# A minibinder at the surface of a protein-tyrosine-phosphatase

The starting design is a helical, 93-residue minibinder against a protein-tyrosine-phosphatase from Peronosporaceae. Its central loop runs alongside a target strand, while its helices gather around the target's N-terminal segment. All structures and outcomes here are computed predictions, with nothing measured.

Target sequence: MSFMPHVNDLVSRGVRAVVNMCDEYAGPEKQYKRQHIQQLRLPTVDHAEPSLSALEAAVSFIRAQKQRGVRTYVHCKAGSGRSAAVALCWLVAHRGMTPQEAQTYLNEKRQVRPSLYLQPNVRAFCNKISGE

Starting design: MKPEYDKLQDAFIEGIKNKDLERLLEIIRRYAELDDSDFIQNSGGRLHERLIRRGLITKEESDELWRIFIRRMESEDPEEFERLFEEFIRRLR

In silico complex, binder last:
Amino acid sequence: MSFMPHVNDLVSRGVRAVVNMCDEYAGPEKQYKRQHIQQLRLPTVDHAEPSLSALEAAVSFIRAQKQRGVRTYVHCKAGSGRSAAVALCWLVAHRGMTPQEAQTYLNEKRQVRPSLYLQPNVRAFCNKISGE
Amino acid sequence: MKPEYDKLQDAFIEGIKNKDLERLLEIIRRYAELDDSDFIQNSGGRLHERLIRRGLITKEESDELWRIFIRRMESEDPEEFERLFEEFIRRLR
């Protein structure tokens, strides 16, 4: 279960972009269109790790939106797995954290899977950032 | 020190046990206000698994709750979520 915010709440907080990691839910596409919200869908089976290409696309999308002053909402179903892997990769790529630091940071903020940084695709993503 | 999200989960579990609607709605609002400054990420974590494991909701009730939160995102009536959620809580064991 996930505490999904109302689309109006997202808009009021400056959100005009969404990364949707669900394969099970397409998102409120009608409401997104009406509110001029751009959704990037990266369907990933529940309980599976995102692909390396999905992690790269998500991080690139968030960066592009941030450069335009646009806040992004990143979600899956529970917020502890698929979207949290995106968050970890972002912290490594954008804030210069080690994967372990990013894992600790996320655990201090919210309940996420304790070993996201060890997932093969997350490791591959993080290794590319370090040039190894 | 226990993360804020974990504290909210514990409170939510207690709220379900006590059918404390007012407290549950407050917790849901608090979840929606928590974010990383770089972007907003959804929350809830393993909460539904904890509720099922403790026998507080069934898997079917967990699926219903997920659909209620989807209605929260999609509805043009901001009070619809609260009505659906109140009815859900009232019907629990």
């Amino acid at each position: 279960m996930s505490f999904m915010p109302h689309v109006n709440d997202l808009v009021s907080r400056g959100v005009r972009a969404v990364v949707n990691m669900c394969d099970e839910y397409a998102g409120p596409e009608k409401q997104y269109k009406r509110q001029h919200i751009q959704q990037l869908r990266l369907p990933t089976v529940d309980h599976a790790e995102p692909s390396l290409s999905a992690l790269e696309a998500a991080v690139s999308f968030i960066r592009a939106q941030k450069q335009r002053g646009v806040r992004t909402y990143v979600h899956c179903k529970a917020g502890s797995g698929r979207s949290a892997a995106v968050a970890l990769c972002w912290l490594v790529a954008h804030r210069g954290m080690t994967p372990q630091e990013a894992q600790t940071y996320l655990n201090e903020k919210r309940q996420v899977r304790p070993s996201l940084y060890l997932q093969p695709n997350v490791r591959a993503f993080c290794n590319k950032i370090s040039g190894e | 020190m226990k993360p804020e999200y974990d504290k909210l989960q514990d409170a939510f579990i207690e709220g379900i046990k006590n059918k404390d609607l007012e407290r549950l709605l407050e917790i849901i609002r608090r979840y929606a206000e928590l974010d990383d400054s770089d972007f907003i990420q959804n929350s809830g974590g393993r909460l539904h698994e904890r509720l099922i494991r403790r026998g507080l909701i069934t898997k079917e009730e967990s699926d219903e709750l997920w659909r209620i939160f989807i209605r929260r995102m999609e509805s043009e009536d901001p009070e619809e979520f609260e009505r659906l959620f109140e009815e859900f809580i009232r019907r629990l064991r």

Each variant is made from, and compared with, the working design, meaning the best one so far.

## Helix 1 and the central loop

Q: Binder F12, in helix 1, rests against target M1 and F3. What follows from F to S at position 12?

A: A predicted loss, so F12 stays. Serine only grazes target F3, and is probably too small and polar to cover these two hydrophobic residues.

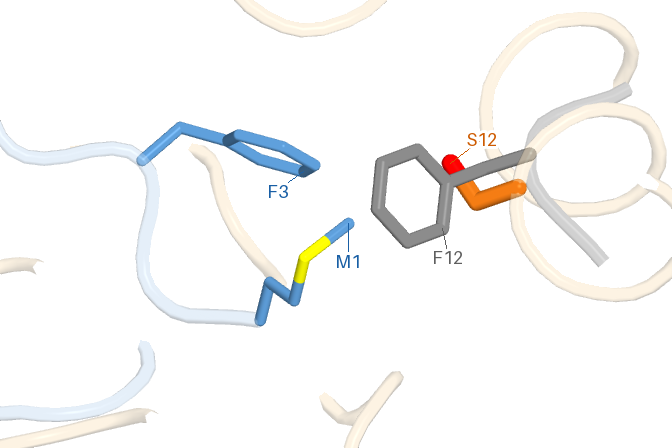
F to S at position 12, with the old side chain gray, the new one orange, and target M1 and F3 blue. Dashes in these pictures mark polar contacts in a single prediction; only those that persist from model to model count as bonds in the text.

Q: In the binder's loop, F39 nestles among target I62, T72, V74, A87 and W90. How does F to W at position 39 fare?

A: The prediction is about level, and F39 remains. Tryptophan keeps target V74, A87 and W90 and trades I62 and T72 for L91. The pocket seems to accept either aromatic ring.

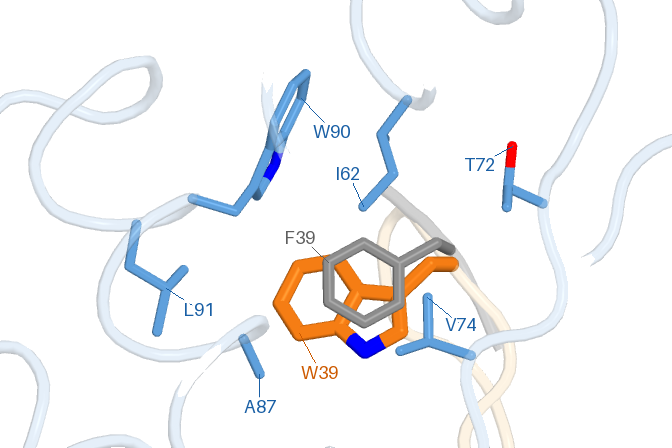
F to W at position 39, among target I62, T72, V74, A87, W90 and L91.

Q: Binder D6, in helix 1, just brushes target Q111. What about D to L at position 6?

A: This is a predicted gain, and L6 enters the working design. Leucine makes no lasting target contact, but binder Y5 now lies against target Q111, and the backbone of binder R46 hydrogen-bonds to it. The benefit may be indirect, since leucine favors a helix more than aspartate does.

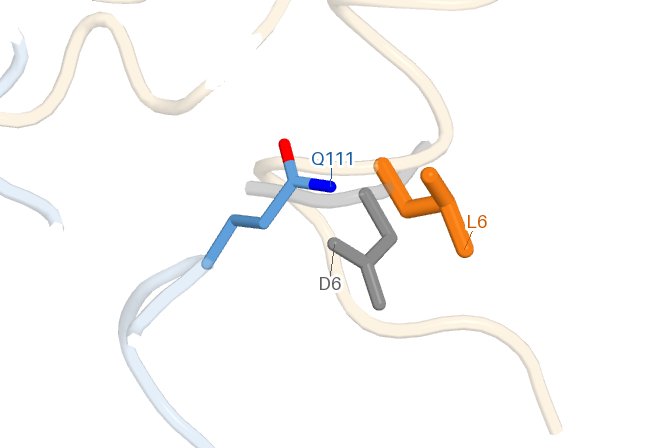
D to L at position 6, with target Q111.

## The central loop and helix 4

Q: Binder S43, in the loop, touches target R110, and binder W66, in helix 4, touches target K77. What comes of S to H at position 43 with W to M at position 66?

A: The pair brings a large predicted loss and is dropped. Histidine still meets target R110, while methionine contacts target M1 instead of K77. Removing the broad ring or crowding the loop could be responsible, but neither substitution is tested alone.

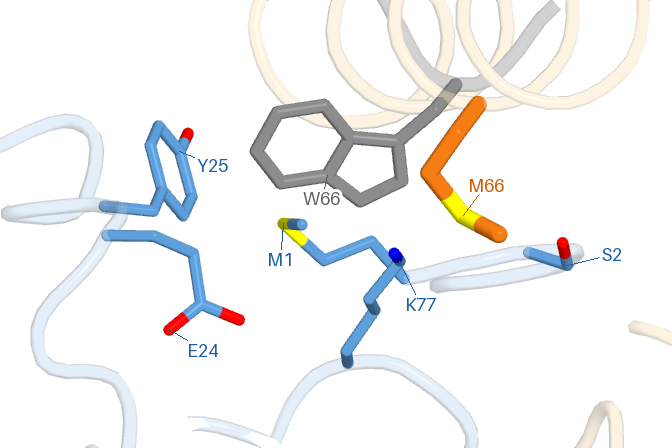
W to M at position 66, with target M1, Y25 and K77.

Q: Binder Q41, in the loop, hydrogen-bonds to the backbone of target G79 and leans on target S83. What does Q to V at position 41 do?

A: Little changes in the prediction, so the working design stands. Valine sits against target S83 and R110, and this packing may offset the missing hydrogen bond.

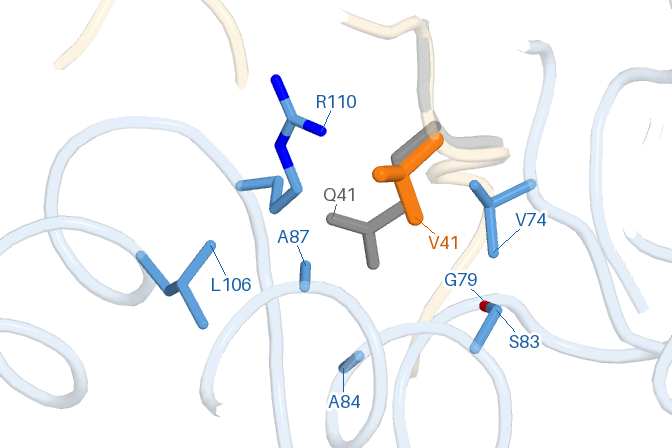
Q to V at position 41, with target G79, S83 and R110.

Q: Next to that glutamine, binder N42 touches target Y73 and H75 and hydrogen-bonds to target V74, C76, K77 and S83. What happens with Q to N at position 41 plus N to L at position 42?

A: The result is roughly neutral, and neither is kept. Binder N41 hydrogen-bonds to target S83 and R110, while the leucine pairs backbones with target F3 and meets target P5 and Y73. These contacts apparently compensate for the old polar network.

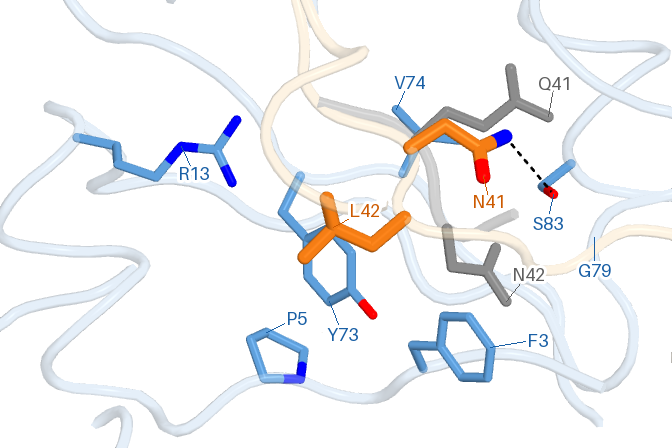
Q to N at position 41 and N to L at position 42, with target F3, P5, Y73 and S83.

Q: Binder R72, in helix 4, hydrogen-bonds to the backbone of target M4 and engages target H6 through packing and its own backbone. How does R to M at position 72 turn out?

A: The predicted loss is large, and R72 stays. The variant cannot be placed reliably on the target, so its contacts are unknown. Methionine lacks arginine's side-chain hydrogen-bond donors, which may help secure the target's N-terminal segment.

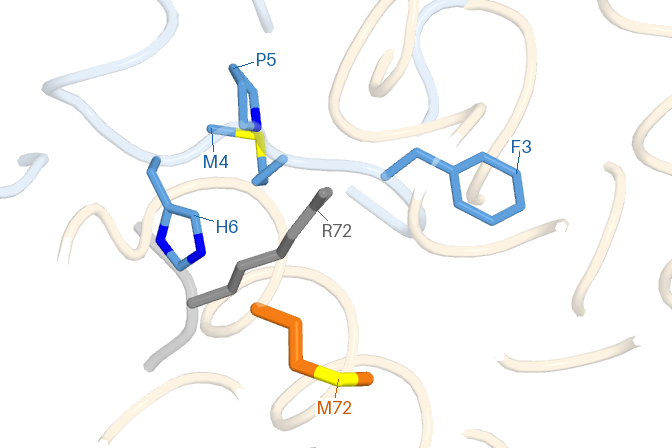
R to M at position 72, overlaid on the earlier design's pose beside target M4, P5 and H6.

Q: Binder D36, in the loop, forms a salt bridge with target R110, and its backbone hydrogen-bonds to target R71. What results from D to W at position 36?

A: A large predicted loss rules it out. No dependable binding arrangement emerges, plausibly because tryptophan removes the charge pairing and adds bulk the loop cannot accommodate.

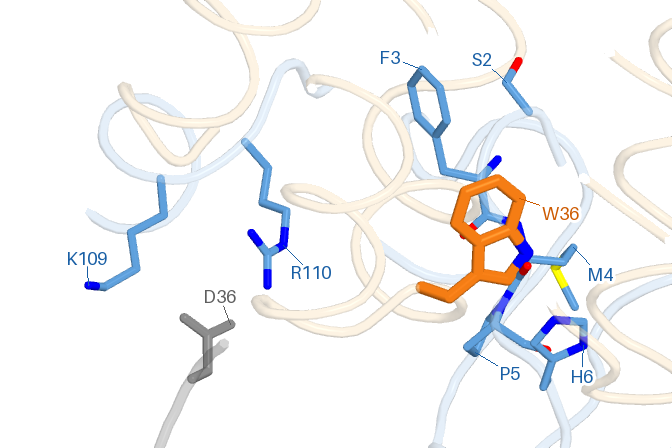
D to W at position 36, overlaid on the earlier design's pose with target F3, K109 and R110.

## Around target H6 and R13

Q: Binder P78, in the loop after helix 4, lies at the edge of target H6. What is the effect of P to L at position 78?

A: Essentially none is predicted, and proline remains. Leucine settles against target H6 as binder R72 stops packing there, perhaps an even exchange.

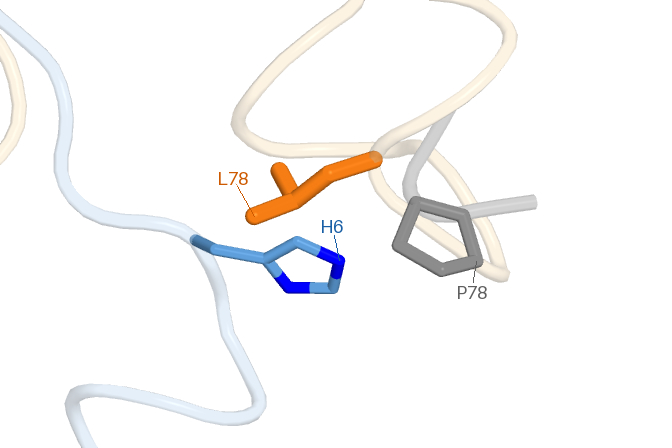
P to L at position 78, with target H6.

Q: Binder I40, in the central loop, pairs backbones with target T72 and V74 and contacts target R13, V15, R71 and Y73. What about I to V at position 40?

A: The two come out about equal, so I40 is retained. Valine gives up only the target R71 contact, suggesting that the smaller branched side chain suffices.

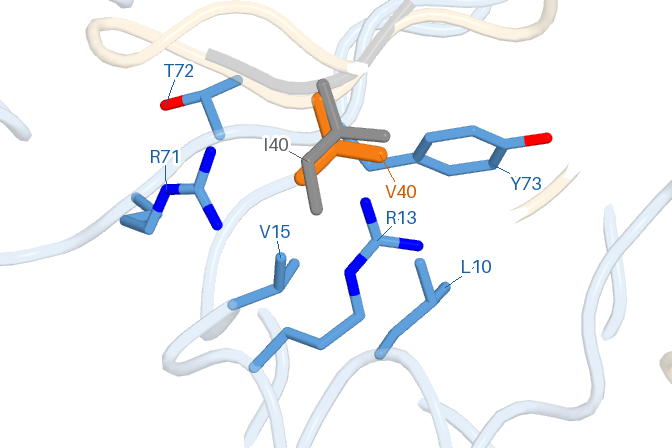
I to V at position 40, with target R13, V15, R71 and Y73.

Q: Binder F81, in helix 5, has no persistent target contact. What follows from F to Y at position 81?

A: The variant shows a predicted loss and is set aside. Tyrosine also makes no stable contact. Binder R72 stops packing against target H6, but that is tolerated in the position 78 variant, so the contacts leave this result unexplained.

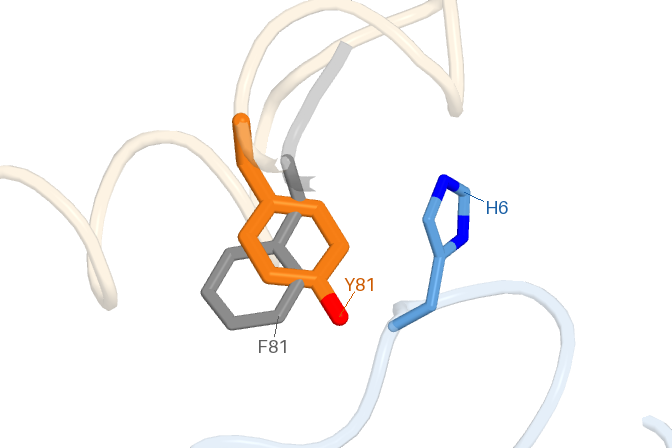
F to Y at position 81, with target H6.

Q: The backbone of binder A32, in helix 2, hydrogen-bonds to target R13, and binder Q41 still meets target G79 and S83. What comes of A to I at position 32 with Q to V at position 41?

A: Together they give a predicted gain, and both are carried forward. Isoleucine keeps the backbone bond and reaches target F3 and P5. Valine touches target S83, and its backbone bonds to target R110. Because valine alone is neutral, isoleucine's added hydrophobic packing is the likelier cause, though the two may cooperate.

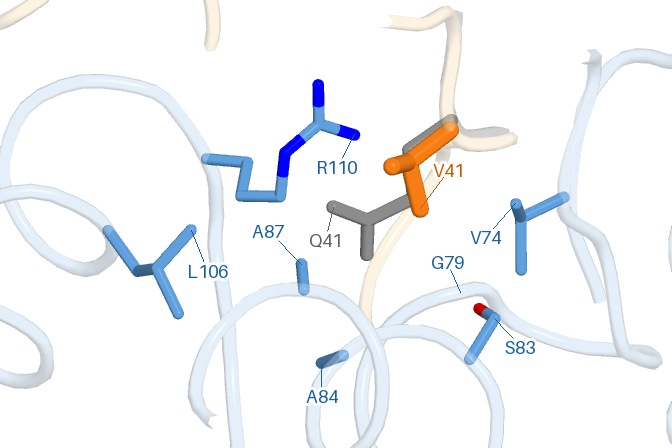
Q to V at position 41, with target G79, S83, L106 and R110.

Q: Binder F81 now skims target H6. How does F to H at position 81 fare?

A: It ends in a predicted loss, leaving F81 in place. Histidine holds no regular target contact, and the backbone of binder R72 loses its bond to target H6. Both replacements tried here are more polar than phenylalanine, so they may disturb the binder's own packing.

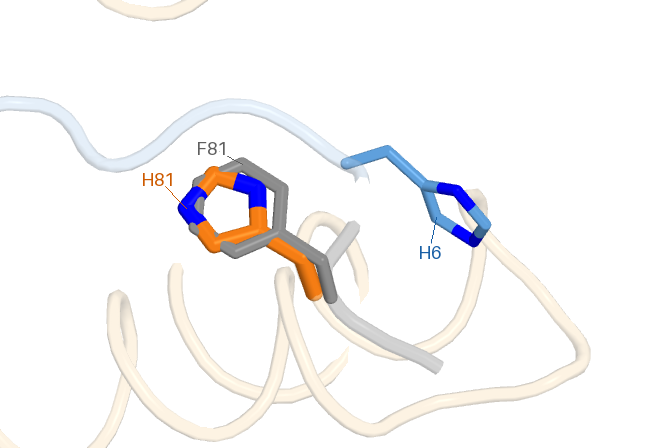
F to H at position 81, with target H6.

## Along the target's N-terminal segment

Q: Binder H48, in helix 3, lies against target M1 and hydrogen-bonds to its backbone. What does H to D at position 48 do?

A: It yields a predicted gain, and D48 joins the working design. Aspartate makes the same contacts, so these do not explain the change. Its negative charge might suit the amino group at the start of the modelled target chain.

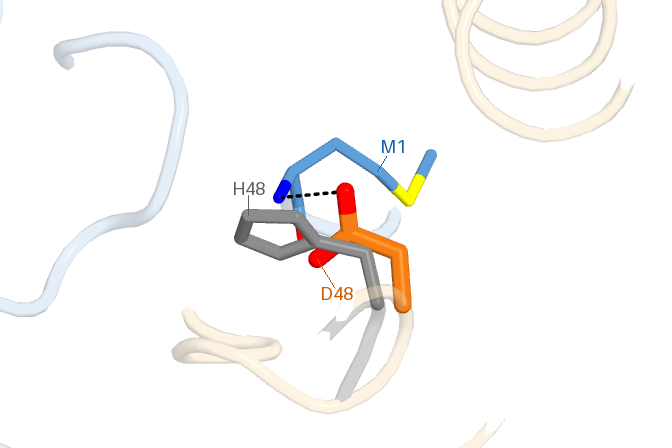
H to D at position 48, with target M1.

Q: Binder Y31, in helix 2, touches target F3, and binder F69, in helix 4, covers target M1, F3 and M4. What happens with Y to D at position 31 plus F to S at position 69?

A: A predicted loss follows, and both rings stay. Aspartate hardly reaches target S2 and F3, while serine touches target F3 and hydrogen-bonds to the backbones of target S2 and M4. Binder I32 also loses its target contacts. Reduced hydrophobic cover is a likely cause, though neither substitution can be singled out.

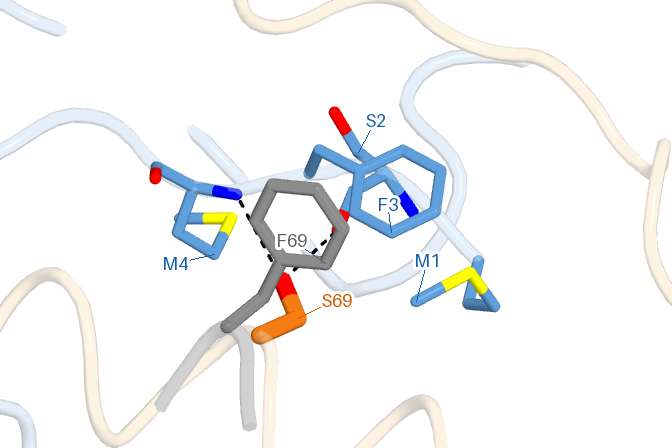
F to S at position 69, with target M1, S2, F3 and M4.

Q: Binder S75, just past helix 4, makes glancing contact with target Q31. What results from S to R at position 75?

A: This produces a large predicted loss and is not kept. Arginine merely brushes target H6, while distant binder F39 loses target I62 and V74. The binder may shift as a whole, but the local contacts offer no clear explanation.

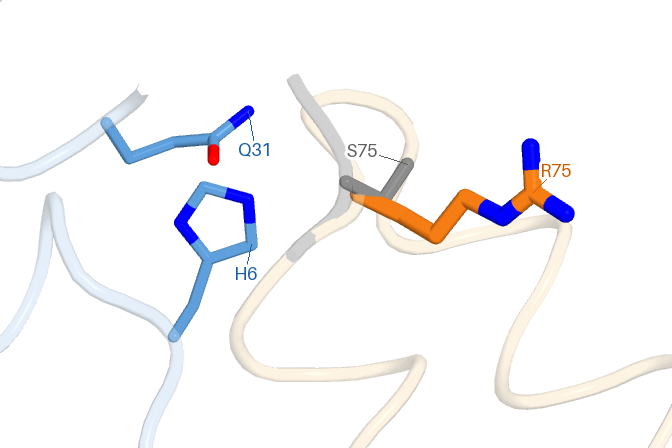
S to R at position 75, with target H6 and Q31.

## The whole interface

The best design overall carries L6, I32, V41 and D48, for a large predicted gain over the start and a confidently modelled interface.

Final design: MKPEYLKLQDAFIEGIKNKDLERLLEIIRRYIELDDSDFIVNSGGRLDERLIRRGLITKEESDELWRIFIRRMESEDPEEFERLFEEFIRRLR

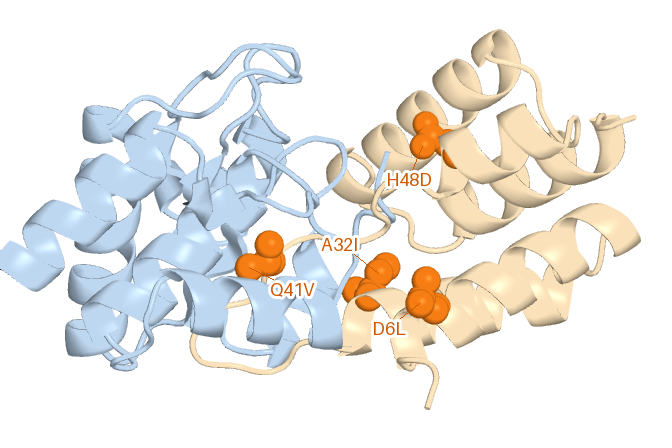
The final complex, with the target pale blue, the binder pale orange and side chains that differ from the start as orange spheres.

The predictions favor a binder loop that pairs backbones with the target strand at T72 and V74, with an aromatic ring at binder position 39 and a branched hydrophobic residue at 40. Binder position 41 is more permissive. Around target M1, F3, M4 and P5, they favor hydrophobic cover from binder F12 and probably Y31, I32 and F69. They also favor aspartate at binder positions 36 and 48, arginine at 72 and, away from direct contact, leucine at 6.

In the binder, the predictions argue against swapping the aromatic cover for small polar residues, replacing D36 or R72 with hydrophobic ones, combining H43 with M66, or placing arginine at 75 or a more polar ring at 81.